Biochemist: The target is an EthD domain-containing protein from Streptomyces.

Target sequence: MIYLGFYRELGPTGPEDVYRTSVHDAIAPKADYPAGAVAEYLEAGHPILDVTEFTSDVVAGAFGVPGGSSVMTDGDFAWRFDLVDYVKVYSPRLPEEFLERATAGAGAMPRLSRERLIALTHEISADLGFRRG

Starting minibinder: MRLVATQRLRLASGEPVAADLFRDDDGQPVLIVYPGPGDPASLNQFEAEDPDVTKEDVIAALREALRDFELTRRVRRKIELIIEELER

Backbone model:
Amino acid sequence: MIYLGFYRELGPTGPEDVYRTSVHDAIAPKADYPAGAVAEYLEAGHPILDVTEFTSDVVAGAFGVPGGSSVMTDGDFAWRFDLVDYVKVYSPRLPEEFLERATAGAGAMPRLSRERLIALTHEISADLGFRRG
Amino acid sequence: MRLVATQRLRLASGEPVAADLFRDDDGQPVLIVYPGPGDPASLNQFEAEDPDVTKEDVIAALREALRDFELTRRVRRKIELIIEELER
């Protein structure tokens, strides 16, 4: 699983192999991609963990996101829901493979079976250190 | 955050889910909902980390979250469906 938007500042007590990149490094310099299209792809992701936590912009306090630490996926990448707002405001650097996918146009979001969603939930939950019952 | 309770249930929509209720360091409820097993033997299970915690305590915490937190429409609806199933 490739994690996007898991910035170190968002998870100071979280697993270091997931919360690896500083948001400040990701936004300096501002990346050049169609932020609206990327945000739309991120919003269309499959919800894997719905979390009721409200999160705030750790860079400049420019936004707050209900359920911001919720996790979304397309099957190969997983991201926090508040990444949508970081993309809209800061255009942080993202992997080129992800950007190609995110800008491919309508219907780009892969369909995922329930069995695959359950398997991805187990993988992502283990990586994030969540207890599974 | 401290885990309070876990439940596995099928929502009225037909969706099988698992839901973990936590309390943060300030005592605020945090719910994590994720895809659950479709197997009937795994459904309608309630597990509390503290044996003194009841279904009613969990329902009260979920209603607190509905009242006090800014939630998306999707998450609000899931919480409402979870409460309905717990009250059956």

All structures and binding outcomes here are computed predictions, with nothing measured experimentally. What happens with L3Y and G38A?

Structural biologist: Leu3, in the binder's first strand, rests against target Arg131, while loop residue Gly38 has no consistent target contact. Predicted affinity increases, and both edits are kept. Tyr3 reaches target Gly133, and Ala38 remains unengaged. The larger ring may suit the target's C-terminal tail, though this variant cannot separate the edits.

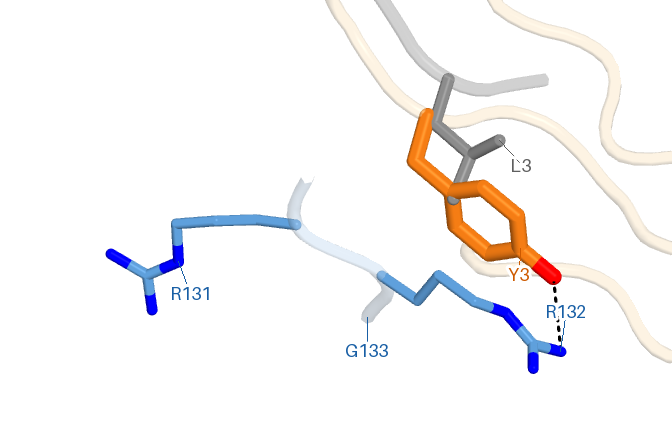
L3Y beside target Arg131, Arg132 and Gly133, with the old side chain gray, the new one orange and target residues blue. In every panel, a dashed line is a polar contact in that particular model; the text goes by what most predictions agree on, which may be fewer bonds.

Biochemist: What about V75I?

Structural biologist: Val75, in the binder's second helix, only grazes target Thr52. The edit is expected to enhance affinity and is carried forward. Ile75 packs against target Asp50, and binder Thr72 meets target Pro66. The extra carbon probably fills space that valine leaves open.

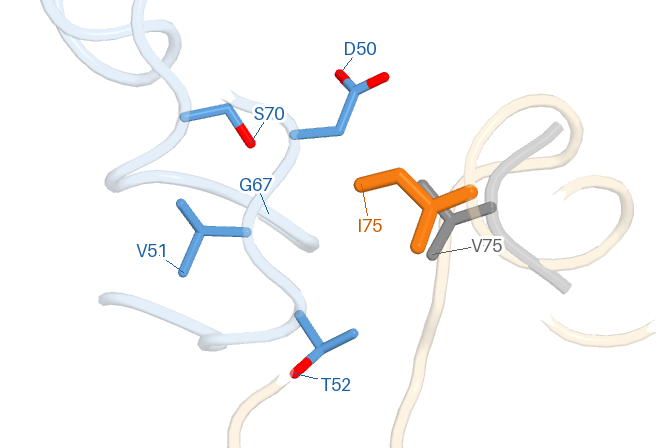
V75I with target Asp50, Val51 and Thr52.

Biochemist: And Y3Q together with R74M?

Structural biologist: Binder Tyr3 now lies against target Arg132. Arg74, in the second helix, touches target Pro47 and forms a salt bridge with target Asp50. Predicted affinity decreases sharply, so neither edit stays. The variant cannot be placed reliably on the target. Losing the ring, the charge pair or both could be responsible.

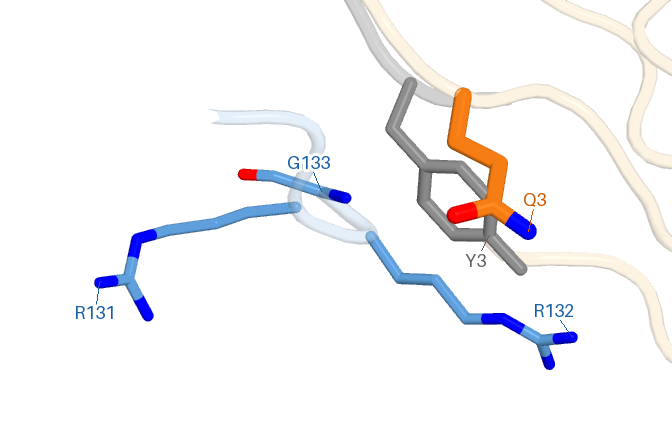
Y3Q with target Arg131, Arg132 and Gly133.

Biochemist: How do T6D and L31S fare?

Structural biologist: Thr6, in the binder's first strand, hydrogen-bonds to target Arg132, and Leu31, in the third, bonds through its backbone to target Thr52. The pair is expected to reduce affinity greatly and is dropped. No dependable binding arrangement emerges. Serine can make the same backbone bonds but may support the strand less well, although the added aspartate could also be at fault.

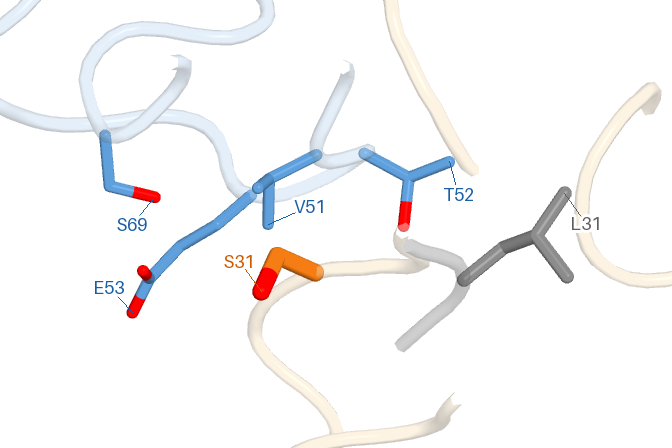
L31S laid onto the earlier design's pose, near target Val51, Thr52 and Glu53.

Biochemist: What do D20N and A38G do?

Structural biologist: Asp20, in the binder's second strand, forms a salt bridge with target Arg132, while binder Ala38 has no regular partner. Predicted affinity decreases, and the best design so far stands. Asn20 hydrogen-bonds to the backbone of target Gly133, and Gly38 stays unengaged. Losing the charge pair is a plausible cause, but a more flexible loop might contribute.

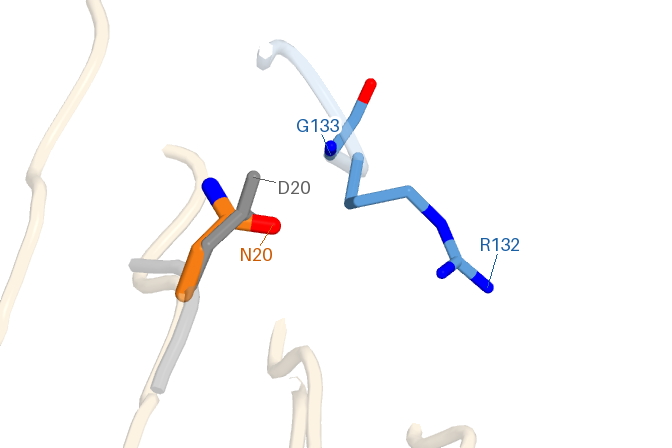
D20N with target Arg132 and Gly133.

Biochemist: What about F69Q with E70P?

Structural biologist: Both sit in a binder loop, where Phe69 brushes target Thr52 and Glu70 lies against target Phe54 and Pro66. Predicted affinity increases greatly, and both edits are kept. Gln69 and Pro70 have the same partners as before. Elsewhere, binder Arg8 and Ala18 gain contacts with target Gly133. Proline may stiffen the loop and suit the nonpolar patch better than glutamate, but the credit belongs to the pair.

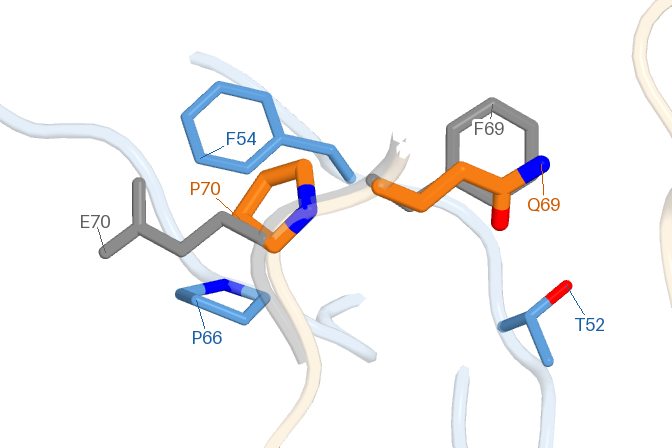
F69Q and E70P with target Thr52, Phe54 and Pro66.

Biochemist: And E15Y?

Structural biologist: Glu15, in the binder's second strand, lies along target Arg114 and forms a salt bridge with it. The edit is expected to reduce affinity and is set aside. Tyr15 still touches that arginine, but its ring apparently cannot make up for the negative charge.

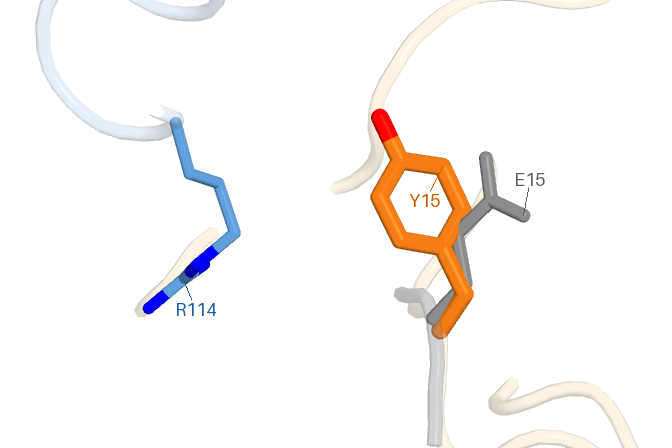
E15Y with target Arg114.

Biochemist: How about the same swap elsewhere, E49Y?

Structural biologist: Binder Glu49 is in a loop, with no lasting target contact in the best design so far. Predicted affinity decreases, so glutamate stays. Tyr49 finds no partner either, and local contacts don't explain the result. The effect may be indirect, since binder Glu15 loses its salt bridge and binder Arg8 comes near the similarly charged target Arg132.

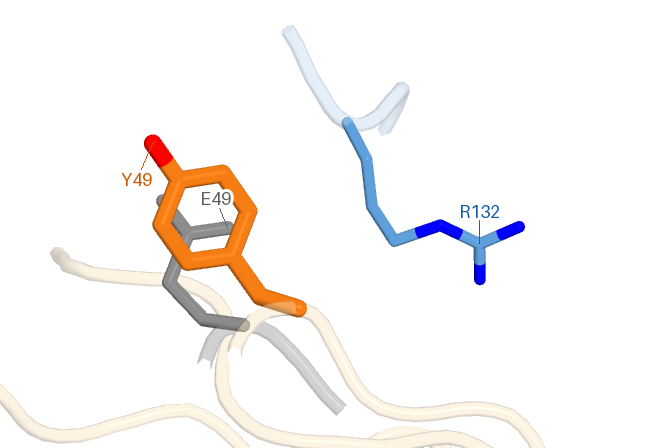
E49Y with target Arg132.

Biochemist: What does A65I do?

Structural biologist: Ala65, in the binder's first helix, makes no consistent contact with the target. Predicted affinity increases, and the edit is carried forward. Ile65 reaches target Thr52. That added packing seems to outweigh the contacts that binder Tyr34 and Pro35 lose along a target helix.

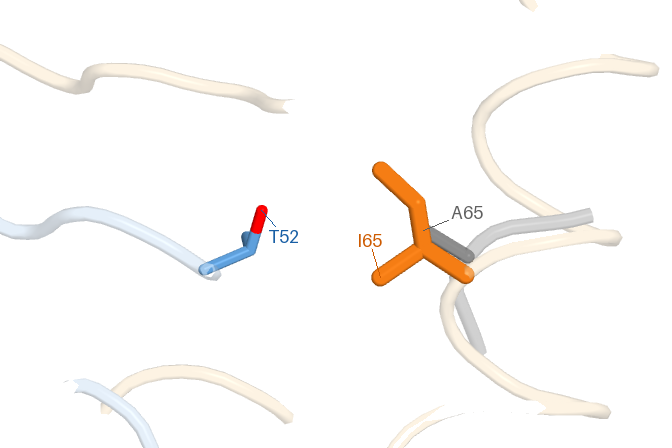
A65I with target Thr52.

Biochemist: And D20G?

Structural biologist: Binder Asp20 now rests against target Arg132 and hydrogen-bonds to the backbone of both that residue and Gly133. The edit is expected to reduce affinity and is not kept. Gly20 has no hold on the tail, and binder Ala18 also loses target Gly133. This suggests that the aspartate helps anchor the tail, though glycine may also loosen the strand.

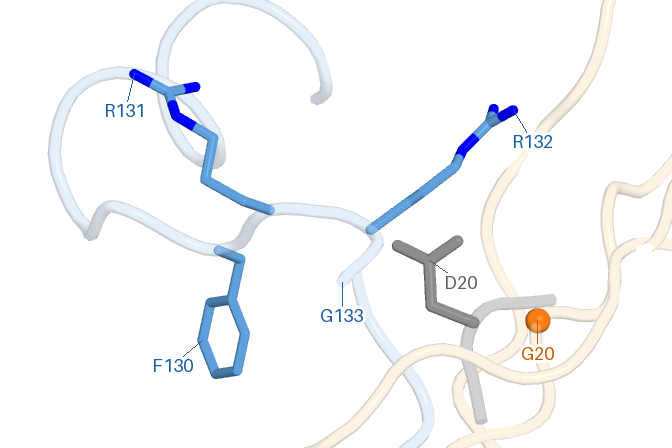
D20G with target Phe130, Arg131, Arg132 and Gly133.

Biochemist: What happens with Q69S and R74F?

Structural biologist: Binder Gln69 skims target Thr52, while binder Arg74 contacts target Pro47 and pairs with target Asp50. Predicted affinity decreases, and both edits are dropped. Ser69 keeps the glancing contact, but Phe74 engages neither of arginine's partners. The lost salt bridge is the likelier cause, although it is not tested alone.

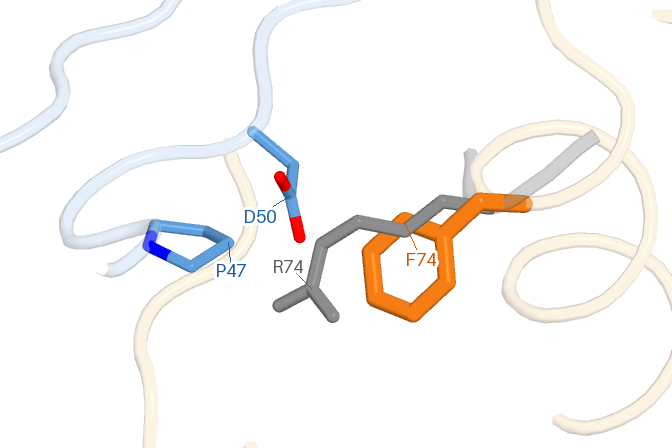
R74F with target Pro47 and Asp50.

Biochemist: How about Y3L with D20K?

Structural biologist: Binder Tyr3 and Asp20 both touch target Arg132, and the aspartate also bonds to the tail's backbone. This variant is expected to reduce affinity greatly and is discarded. Neither Leu3 nor Lys20 holds on to the target. Lysine could be repelled by the arginine-rich tail, but its effect is entangled with the loss of the ring.

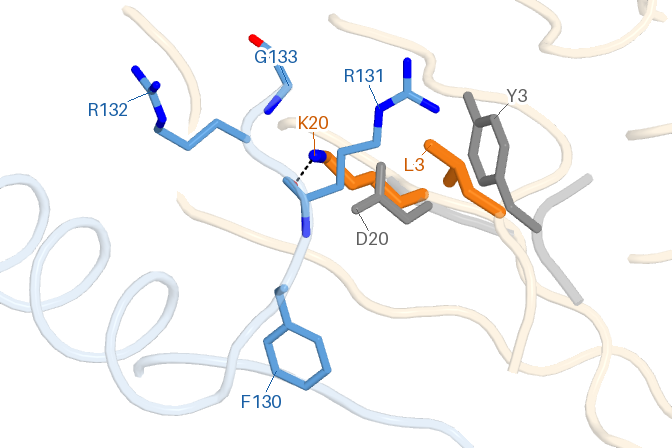
Y3L and D20K with target Phe130, Arg131, Arg132 and Gly133.

Biochemist: And V30T with P70I?

Structural biologist: Val30, in the binder's third strand, lightly touches target Val51 and Thr52, and binder Pro70 sits against target Phe54 and Pro66. Predicted affinity decreases, so neither edit stays. Both new residues keep those partners, leaving no clear local explanation. Proline's rigidity may matter beyond its nonpolar surface, or polar threonine may suit the strand less well.

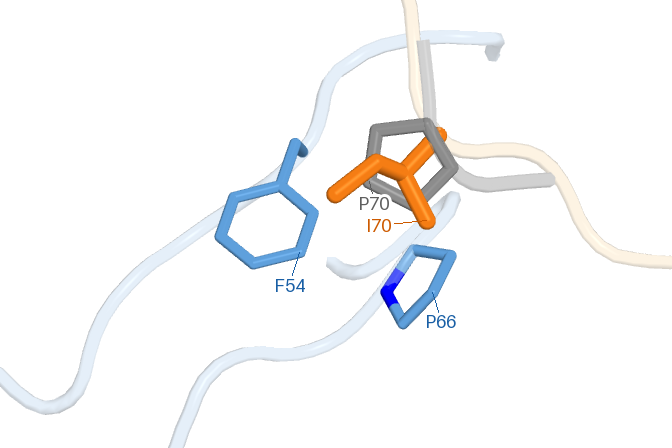
P70I with target Phe54 and Pro66.

Biochemist: What about V33N?

Structural biologist: Val33, also in the third strand, pairs backbone to backbone with target Asp50. The edit is expected to reduce affinity, and valine is retained. Asn33 keeps that hydrogen bond, but binder Ala18 and Asp20 lose contacts with target Gly133. Asparagine favors strands less than valine does, so it may unsettle the binder's sheet.

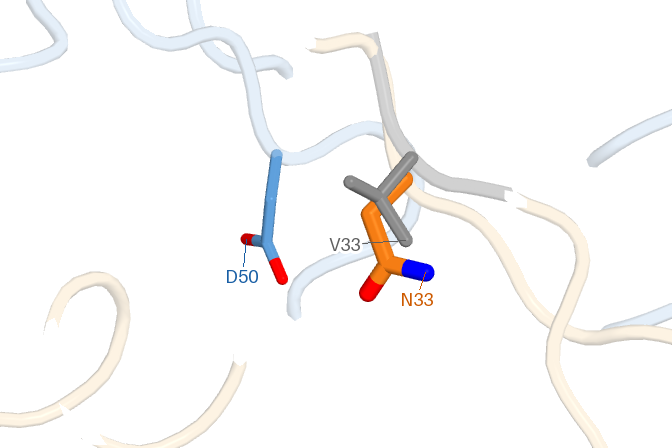
V33N with target Asp50.

Biochemist: How does P16V fare?

Structural biologist: Pro16, in the binder's second strand, leans on target Arg114. Predicted affinity decreases, and proline stays. The backbone of Val16 hydrogen-bonds to that arginine, while binder Pro35 loses its own bond to it. The proline ring may help hold the arginine in a more favorable position.

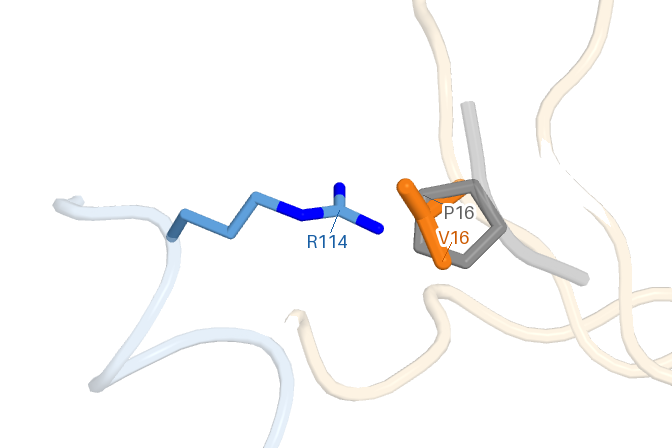
P16V with target Arg114.

Biochemist: And G36W?

Structural biologist: Gly36, in a binder loop, bonds through its backbone to target Arg131. Predicted affinity is essentially unchanged, so the best design so far keeps glycine. The Trp36 backbone bonds to target Arg114 instead, and binder Pro37 meets target Ile118, while contacts with target Gly133 are lost. The gains and losses appear to cancel.

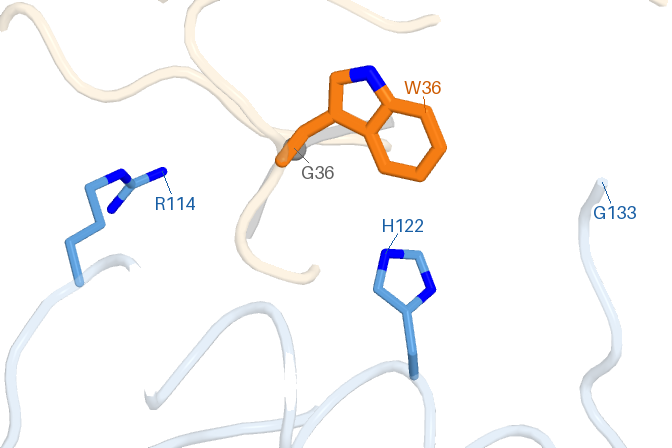
G36W with target Arg114, His122 and Gly133.

Biochemist: What does Y3L do by itself?

Structural biologist: Binder Tyr3 lies against target Arg132. With leucine there, predicted affinity decreases sharply, and the edit is rejected. Leu3 merely grazes target Arg131, and binder Ala18 and Asp20 lose contacts with target Gly133. With the edit isolated, the likely reading is that tyrosine's flat ring supports the arginine and helps organize the tail. That fits the earlier variants with leucine or glutamine here.

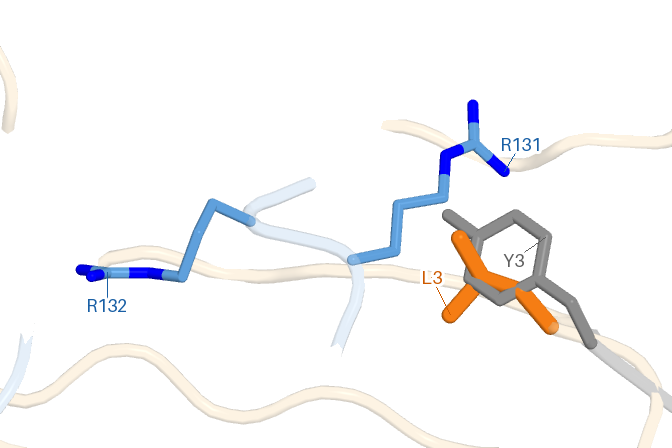
Y3L with target Arg131 and Arg132.

Biochemist: Which design comes out best overall?

Structural biologist: The one carrying L3Y, G38A, A65I, F69Q, E70P and V75I. Its predicted affinity is far higher than the starting design's, and its interface is modelled with confidence.

Its sequence is: MRYVATQRLRLASGEPVAADLFRDDDGQPVLIVYPGPADPASLNQFEAEDPDVTKEDVIAALREILRDQPLTRRIRRKIELIIEELER

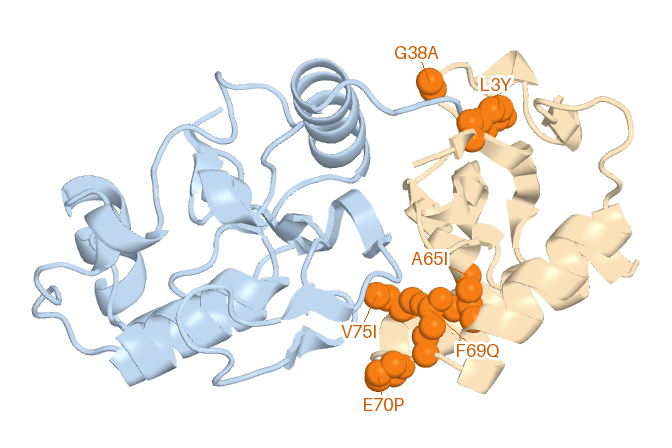
The whole final complex, with the target pale blue, the binder pale orange and side chains that differ from the start as orange spheres.

Biochemist: So what does this target want from a binder?

Structural biologist: The predictions favor a binder strand that pairs with the backbone of target Asp50 and Thr52, here through Val33 and Leu31. Alongside them, binder Ile32 covers target Val51 and Phe130, and binder Tyr34 covers target Leu49 and Thr121. Isoleucines at binder positions 65 and 75 add packing around this pairing, while binder Arg74 and Lys78 offer positive charge to target Asp50.

For the target's tail, they favor an aromatic Tyr3 and an acidic Asp20 on the binder. Near target Arg114, they prefer the binder's acidic Glu15 and rigid Pro16. Binder Pro70 appears to suit target Phe54 and Pro66, though that evidence comes only from paired edits.

They argue against removing the ring at binder position 3, replacing the acids at 15, 20 or 49, or putting asparagine at 33. Less certainly, they disfavor a small polar residue at 31 and the loss of positive charge at 74. Extra bulk is not enough by itself, and seems to help where the side chain reaches a target surface that suits it.